The surface covered by this nanobody (VHH) lies on the SUKH-4 immunity protein of an Actinomycetes toxin-antitoxin system. It combines a helical patch rich in leucine with loops that offer backbone hydrogen bonds and charged side chains. None of the binders was made or assayed; all structures and outcomes are computed predictions.

Target sequence: MPTREQYLELWGEDNTVVPPLAEWRSSFSAPSSAWPEVDLLPLDMSVAFTAYLDGEYELFDQFEVRYEEEGDSQVFVILGKQPGTATNFFALDPDTGIVHLMDPEAVTLEQVNASYAVFMEFLYRFAQFVEADDGEETRPARAEVLEQELRVLDPTAFADREHYWPMLMMLLKGEL

Starting binder: EVQLVESGGGLVQAGGSLRLSCVASGITDGLFFMAWYRQPPGNERDWVATILGKLTNHADSVKGRFTVSRDNAKNTLYLQMNSLEPEDTATYYCWDPGNRIWGQGTLVTVSS

Predicted structure:
Amino acid sequence: MPTREQYLELWGEDNTVVPPLAEWRSSFSAPSSAWPEVDLLPLDMSVAFTAYLDGEYELFDQFEVRYEEEGDSQVFVILGKQPGTATNFFALDPDTGIVHLMDPEAVTLEQVNASYAVFMEFLYRFAQFVEADDGEETRPARAEVLEQELRVLDPTAFADREHYWPMLMMLLKGEL
Amino acid sequence: EVQLVESGGGLVQAGGSLRLSCVASGITDGLFFMAWYRQPPGNERDWVATILGKLTNHADSVKGRFTVSRDNAKNTLYLQMNSLEPEDTATYYCWDPGNRIWGQGTLVTVSS
């Protein structure tokens, strides 16, 4: 597990934000294993994640998504968004700790990671991968190694090859 | 919402060049994740090239001949294709994996 100092070294103090992790631990139903010990979130990882949001949405706000099926709704916490999109949010489910990619306007939902803690680990390892890039000749092989490591950390992130992390890995490896 | 429109395809002799364009509309943050694929007649869709932030990848079959690039001021993804071979004949598609959309495709035919 990366230390707070390792996160700050990688992302920079000016490129991090402190989520209300202590408040989440005490008020959400998610299992204790969903929470990392480090309370940092990157503001911008350029290709993978950004905490800079557009329009009326605010970071760490809760909001309810109502499904057209009668009686169904879910509450989510906004962690950030997929760069290059307006409303593809990374959203934490406070009851389970699962991180989703969710578009409230299209009412779509896909699982990204089994927990917030593992989502943070994926972001950290992906950032290291990008920082250590040697160019196109070695990138596919390095991406295959990273993917194998990520599958061990969270197999559920790879259950559907069209989900977020598998898609990124396929593009880096040149597969599909 | 987000739409992708390819252009620049056509008939070209082997050894020739073409530049494909993919114009994106409805994009707010610029072109971060974009890819080119191609589908040869009667075959599966094949990956050609990816642009992921500042990182670019090309399939081995096109490396050195094709170059993916972008112009964010124009919201346009490009594929510069040089030294074309008959095996490059295919419908070329651009893809935005973040928004999960494909363009309609543009046909490239390379004659001997």

Residues are numbered sequentially along each chain, without an antibody scheme. At the start, the binder's CDR1 lay against target S46, V47, P83 and G84, CDR2 met target E136, R139 and L172, and CDR3 covered target M167 and L171. Each step mutated the working design, the best binder up to that point, and was compared with it.

## Step 1: L52E/T56M

For the binder carrying L52E/T56M, predicted association was on par with the starting design. In CDR2, L52 had packed on target L172, and E52 lay against target V47, L168 and L172, perhaps using the nonpolar stem of its side chain. Position 56 bonded to target R139 through its backbone, which methionine preserved. Neither mutation was kept.

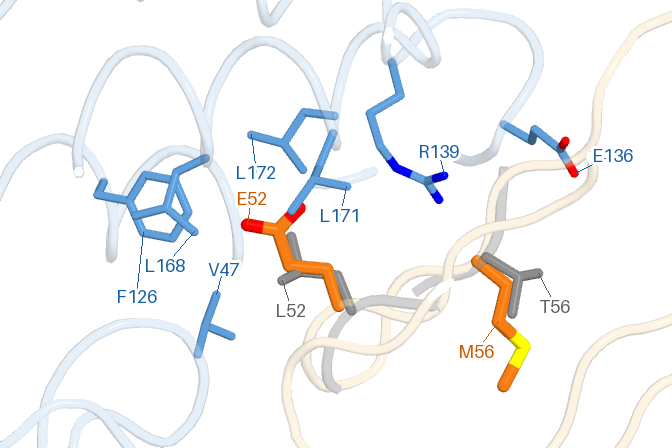
L52E/T56M near target V47, R139, L168 and L172, with old side chains in gray, new ones in orange and target residues in blue. Throughout, dashed lines are the polar contacts of just the one model drawn; some don't hold up in repeat predictions, and the text doesn't count them.

## Step 2: F32L/R100Y

F32L/R100Y produced looser predicted binding than the working design. The binder adopted a different pose, in which CDR1 position 32 left target S46 and P83 for E105. In CDR3, R100 had formed a salt bridge with target E110 and bonded to the backbone of target E162, whereas the uncharged Y100 found no lasting partner. The pair was dropped.

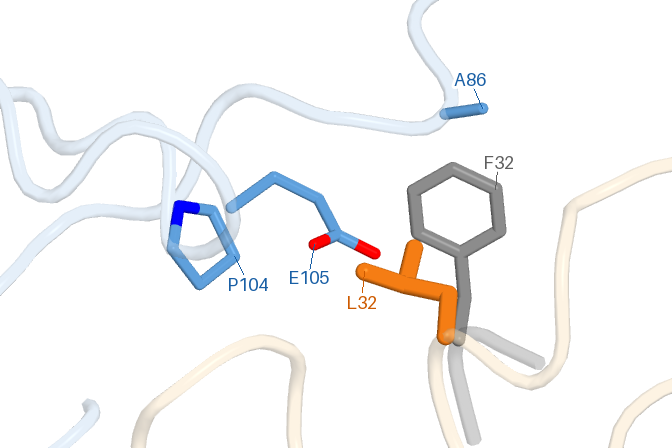
F32L near target A86, P104 and E105, with the old binder laid onto the new pose.

## Step 3: N57D/H58Y

With N57D/H58Y, predicted binding deteriorated sharply. In CDR2, N57 had hydrogen-bonded to target R139 and the backbone of L172, while H58 had packed on and bonded to target E136. The variant could not be placed reliably, so its contacts were unknown, and it was discarded.

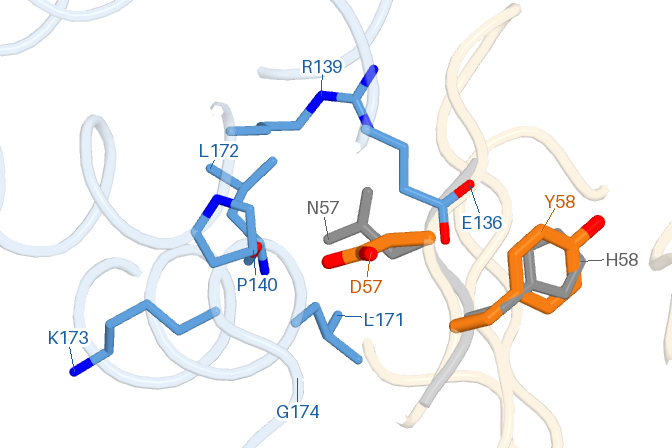
N57D/H58Y laid onto the earlier pose, near target E136, R139 and L172.

## Step 4: F32M/H58F

For the binder carrying F32M/H58F, modelled association was disfavored relative to the working design. M32 packed on target V47 instead of S46 and P83. F58 still lay against target E136 but made neither of histidine's hydrogen bonds, and framework K63 lost its salt bridge to target E137. The missing polar contacts may have contributed, and neither mutation was kept.

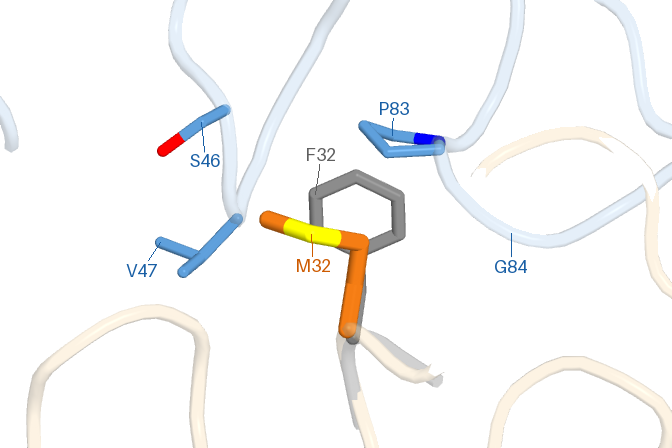
F32M beside target S46, V47, P83 and G84.

## Step 5: T28I/N57D

T28I/N57D produced much looser predicted binding and was rejected. T28 in CDR1 had only grazed target D54, T85 and A86, and the variant had no dependable pose. Aspartate cannot donate a side-chain hydrogen bond to a backbone carbonyl as asparagine can. That could explain both results with N57D, although it was never tried alone.

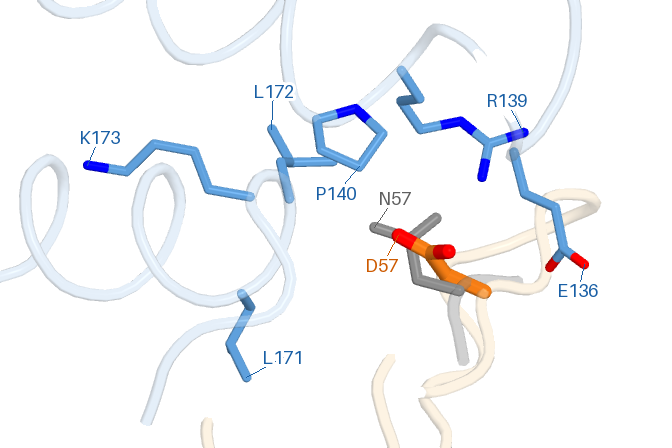
N57D with target E136, R139, L171 and L172.

## Step 6: L52R/L55I

With L52R/L55I, computed binding deteriorated greatly. These CDR2 leucines had packed on the target, L52 on L172 and L55 on D133 and R139. A long cation might fit poorly beside the hydrophobic patch, and isoleucine branches closer to the backbone than leucine, but no trustworthy pose emerged to check either idea. The working design stood.

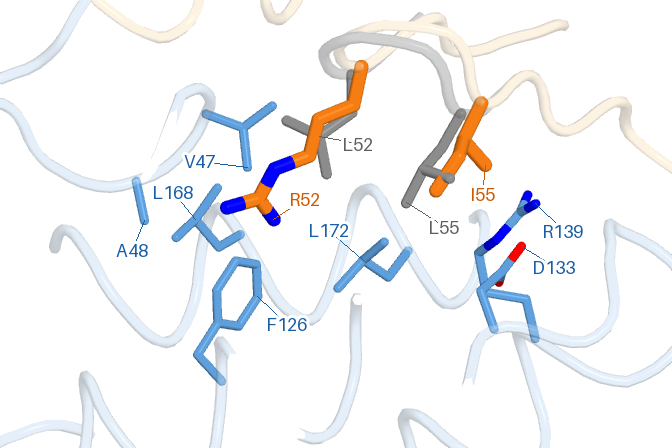
L52R/L55I laid onto the earlier pose, near target V47, D133, R139 and L172.

## Step 7: H58Q/R100S

For the binder carrying H58Q/R100S, predicted association was strongly disfavored. The mutations removed the histidine that bonded to target E136 and the arginine that paired with target E110. The model gave no reliable placement, so contacts could not show which loss mattered. The pair was set aside.

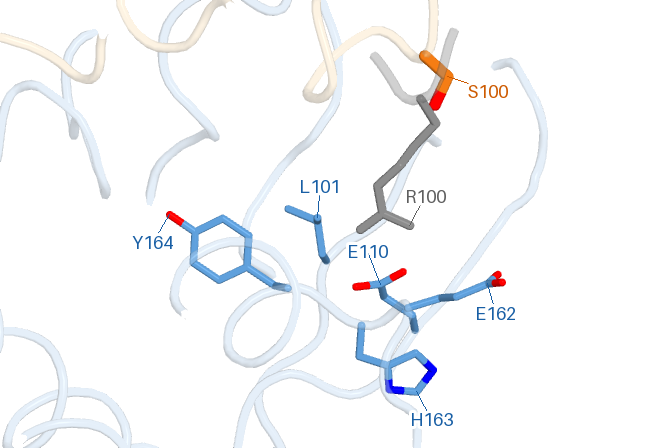
R100S with target E110, E162 and Y164.

## Step 8: P97W/G98S

P97W/G98S produced tighter predicted binding. In CDR3, P97 had packed on target M167 and L171, and the larger W97 also reached Y164 and L168. G98 had made a backbone bond to target N88; S98 instead packed on target Q82 and bonded to the backbone of P83. Binder L52 took over from F33 against target L168. Fuller coverage of the helix may have helped, though the mutations were not separated. Both entered the working design.

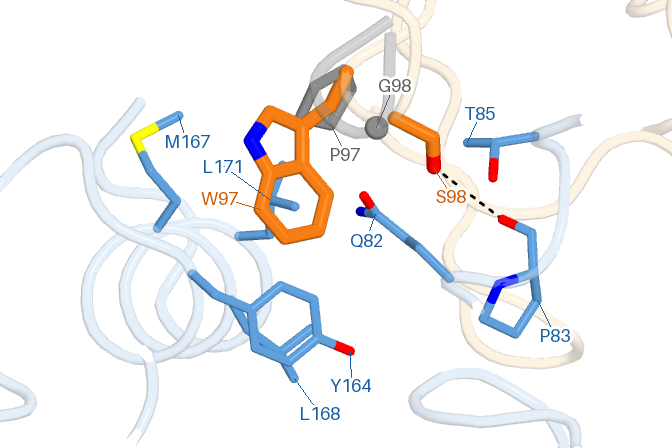
P97W/G98S among target Q82, P83, Y164, M167, L168 and L171.

## Step 9: T56I/W97P

With T56I/W97P, predicted binding remained essentially unchanged. I56 kept the backbone bond to target R139. The restored proline touched only target L171, but binder F33 shifted from target V47 to L168 and L171, possibly compensating. This cautioned against crediting tryptophan alone for step 8. The working design retained T56 and W97.

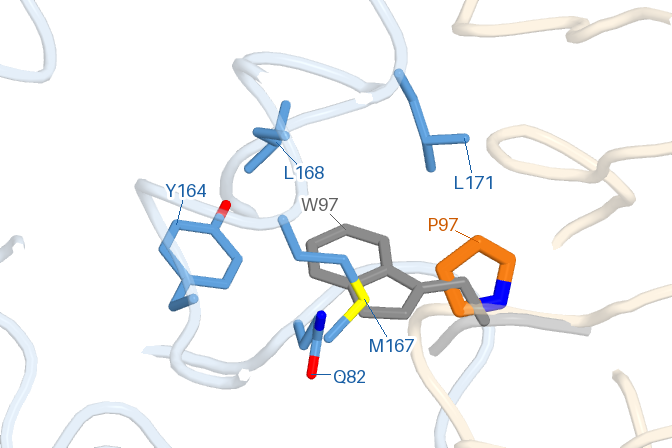
W97P facing target Y164, M167, L168 and L171.

## Step 10: T50Y/L52E

For the binder carrying T50Y/L52E, computed association was disfavored. In CDR2, T50 had scarcely reached target L171, while Y50 packed on target L171 and L172 and bonded to R139. Binder N57 lost its hydrogen bonds to those same residues. E52 left the target's leucines and bonded to its S46 and V47 backbone. Since L52E had been tolerated in step 1, displacement of N57 by the tyrosine was a plausible cause. Neither mutation was kept.

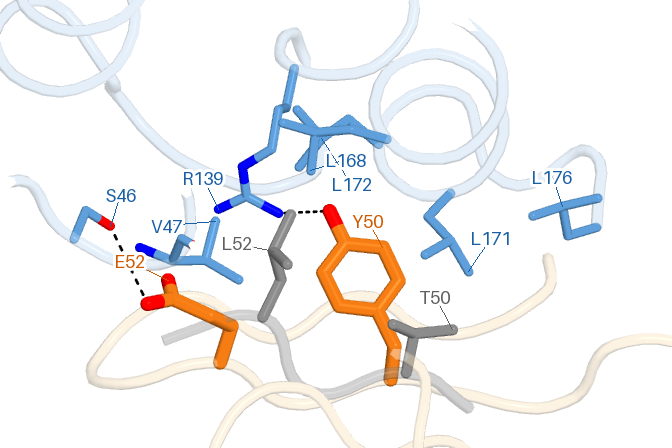
T50Y/L52E near target S46, V47, R139, L171 and L172.

## Step 11: F32Y/W97F

F32Y/W97F produced roughly equivalent predicted binding. Y32 kept phenylalanine's contact with target P83 and added S46 and V47. F97 held target Y164, M167 and L171, leaving L168 to binder F33. Both sites appeared to accept another aromatic ring, but the working design stayed as it was.

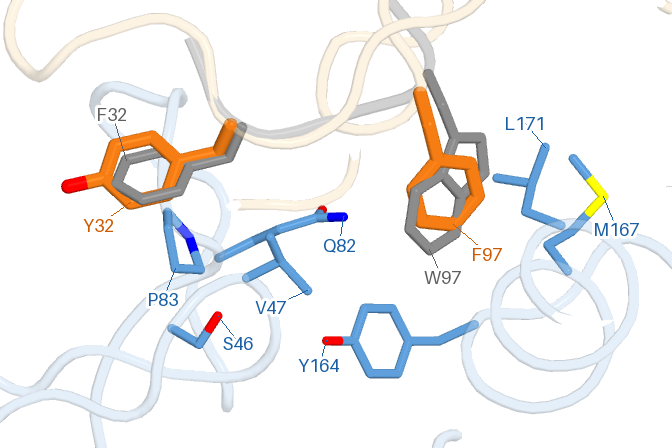
F32Y/W97F with target S46, V47, P83, Y164, M167 and L171.

## Step 12: F33W/T56G

With F33W/T56G, predicted binding improved. In CDR1, F33 had packed on target V47 and Q82, whereas W33 reached target Y164 and L168, the latter released by binder W97. G56 preserved the backbone bond to target R139, and binder W47 and T50 gained bonds to the backbone of target L176. The larger ring, a more flexible CDR2, or both may have improved the fit. Both mutations were carried forward.

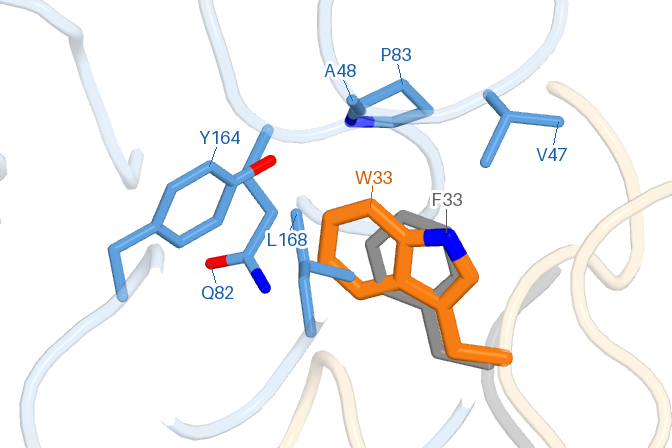
F33W among target V47, Q82, Y164 and L168.

## Step 13: L55S/N57F

For the binder carrying L55S/N57F, modelled association was heavily disfavored. L55 had packed on target D133 and R139, but the short S55 only brushed R139. F57 rested on target R139 and L172 without asparagine's bonds to R139 and the L171 backbone. The ring's packing apparently could not repay these combined losses, and the pair was discarded.

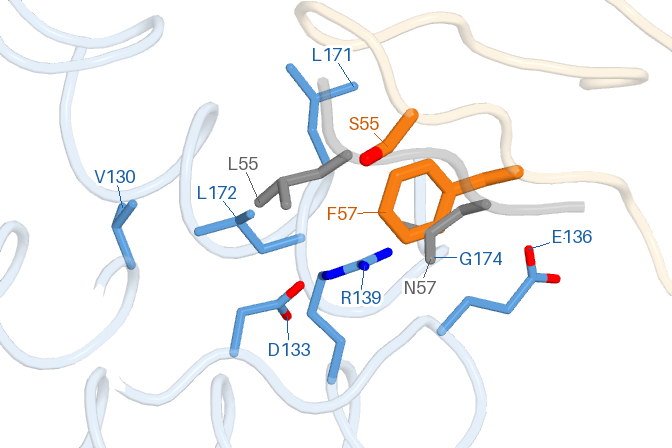
L55S/N57F near target D133, R139, L171 and L172.

## Step 14: L52T/L55N

L52T/L55N produced far looser predicted binding. L52 had packed on target V47, L168 and L172, while T52 made no persistent contact. N55 hardly reached target D133 and R139, where leucine had rested. Replacing both leucines with polar residues probably left CDR2 underpacked, and the working design kept them.

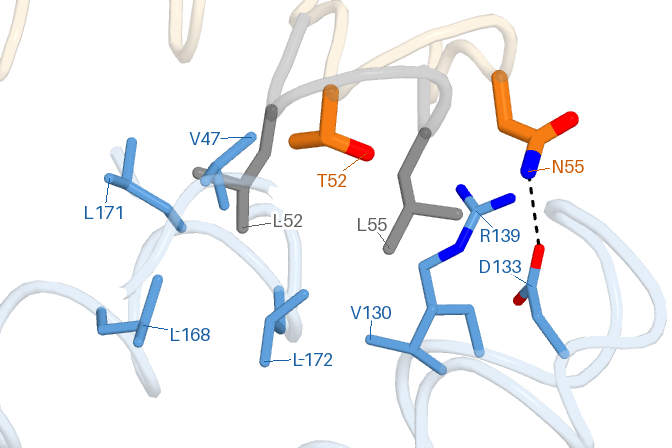
L52T/L55N with target V47, D133, R139, L168 and L172.

## Step 15: T28R/S98R

With T28R/S98R, computed binding deteriorated severely. T28 had by now formed a hydrogen bond to target D54, and R28 merely packed there, with no salt bridge. R98 traded serine's bond to the target P83 backbone for a bond to Q82 and packing on Q82 and T85. Binder N99 lost its bond to target G84, suggesting that the added bulk disturbed the fit against this loop. Both were rejected.

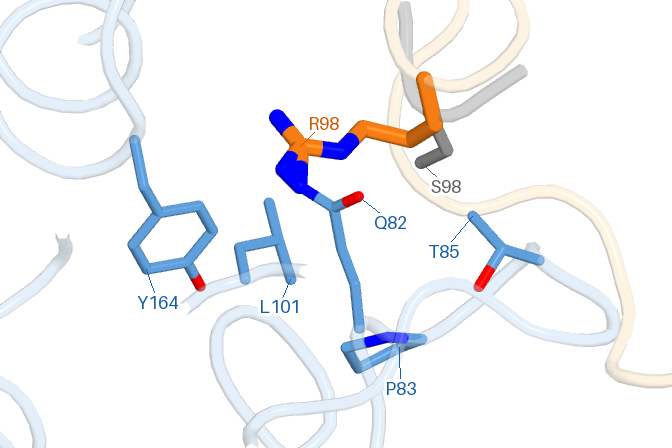
S98R beside target Q82, P83 and T85.

## Step 16: L52F/R100K

For the binder carrying L52F/R100K, predicted association was about level with the working design. F52 stayed on target V47 and L168, exchanging L172 for F126 and L171, while binder W97 lost target L171. R100 had only skimmed target E162, and K100 had no stable partner. Packing seemed mostly redistributed, and neither mutation was adopted.

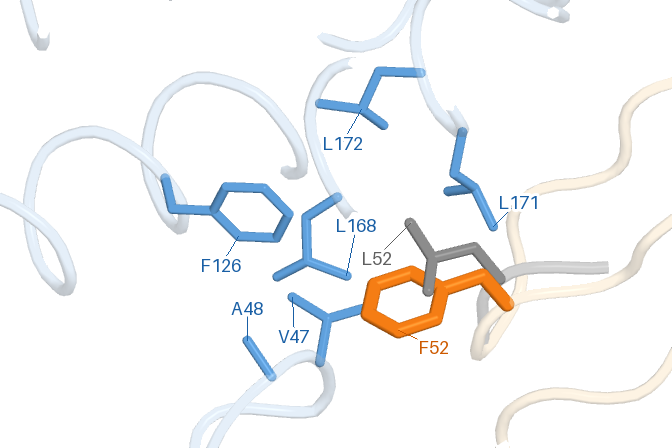
L52F among target V47, F126, L168, L171 and L172.

## Step 17: S98G/R100S

S98G/R100S produced tighter predicted binding. G98 gave up the bond to target P83 and recovered its backbone bond to target N88. S100 made no lasting contact, but arginine had been contributing little contact there. Binder I27 gained packing on target G84, and binder L52 on target L171. Smaller CDR3 residues may have let the binder settle, and both mutations were kept. The result also suggested H58Q as the likelier problem in step 7, although R100 then still had its salt bridge.

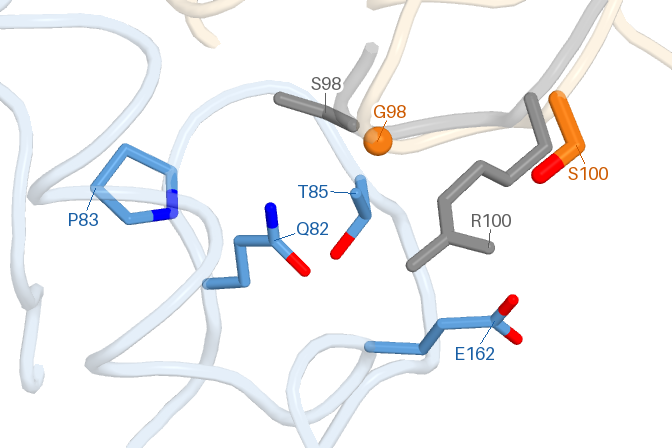
S98G/R100S near target Q82, P83, T85 and E162.

## The final design

The design from step 17 was the best overall. It differed from the start by F33W/T56G/P97W/R100S, its predicted binding was far better, and its interface was modelled with confidence.

Final binder: EVQLVESGGGLVQAGGSLRLSCVASGITDGLFWMAWYRQPPGNERDWVATILGKLGNHADSVKGRFTVSRDNAKNTLYLQMNSLEPEDTATYYCWDWGNSIWGQGTLVTVSS

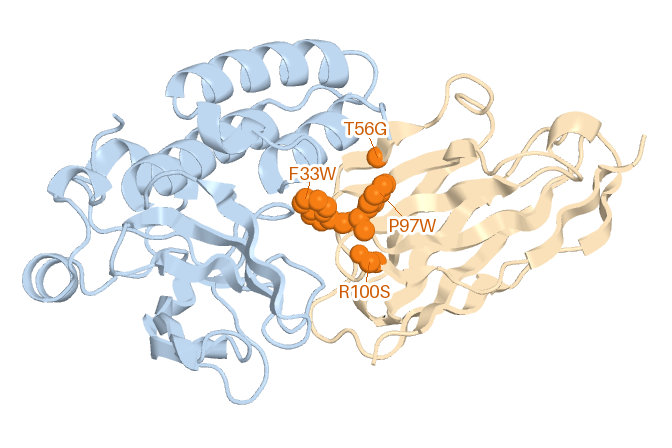
The final complex, with the target in pale blue, the binder in pale orange and side chains that differ from the start as orange spheres.

## What the predictions favored

Mutations always came in pairs, so preferences at single positions are inferences. The predictions favored hydrophobic cover over target V47, Y164, M167, L168, L171 and L172, supplied by binder W33, L52 and W97. Position 97 also accepted phenylalanine or proline. Position 52 tolerated phenylalanine and, in one pairing, glutamate, whereas pairs containing arginine or threonine there fared badly.

Around target D133, E136 and R139, the predictions favored binder L55 for packing and N57 and H58 for hydrogen bonds. Every pair that altered one of these weakened predicted binding, as did the pair that put a bulky tyrosine at position 50. Position 56 bonded through its backbone and accepted varied residues, including glycine.

Along the target's loops, the favored binder had an aromatic ring at 32 against target P83, threonine at 28 bonding to target D54, and a small residue at 98, with glycine bonding to target N88. Binder D29 and N99, never mutated, bonded to the backbone of target G84, and position 100 ultimately needed no charge. The predictions argued against arginine at 28 and 98, small polar residues at 55, and replacements at 57 or 58 that give up their hydrogen bonds.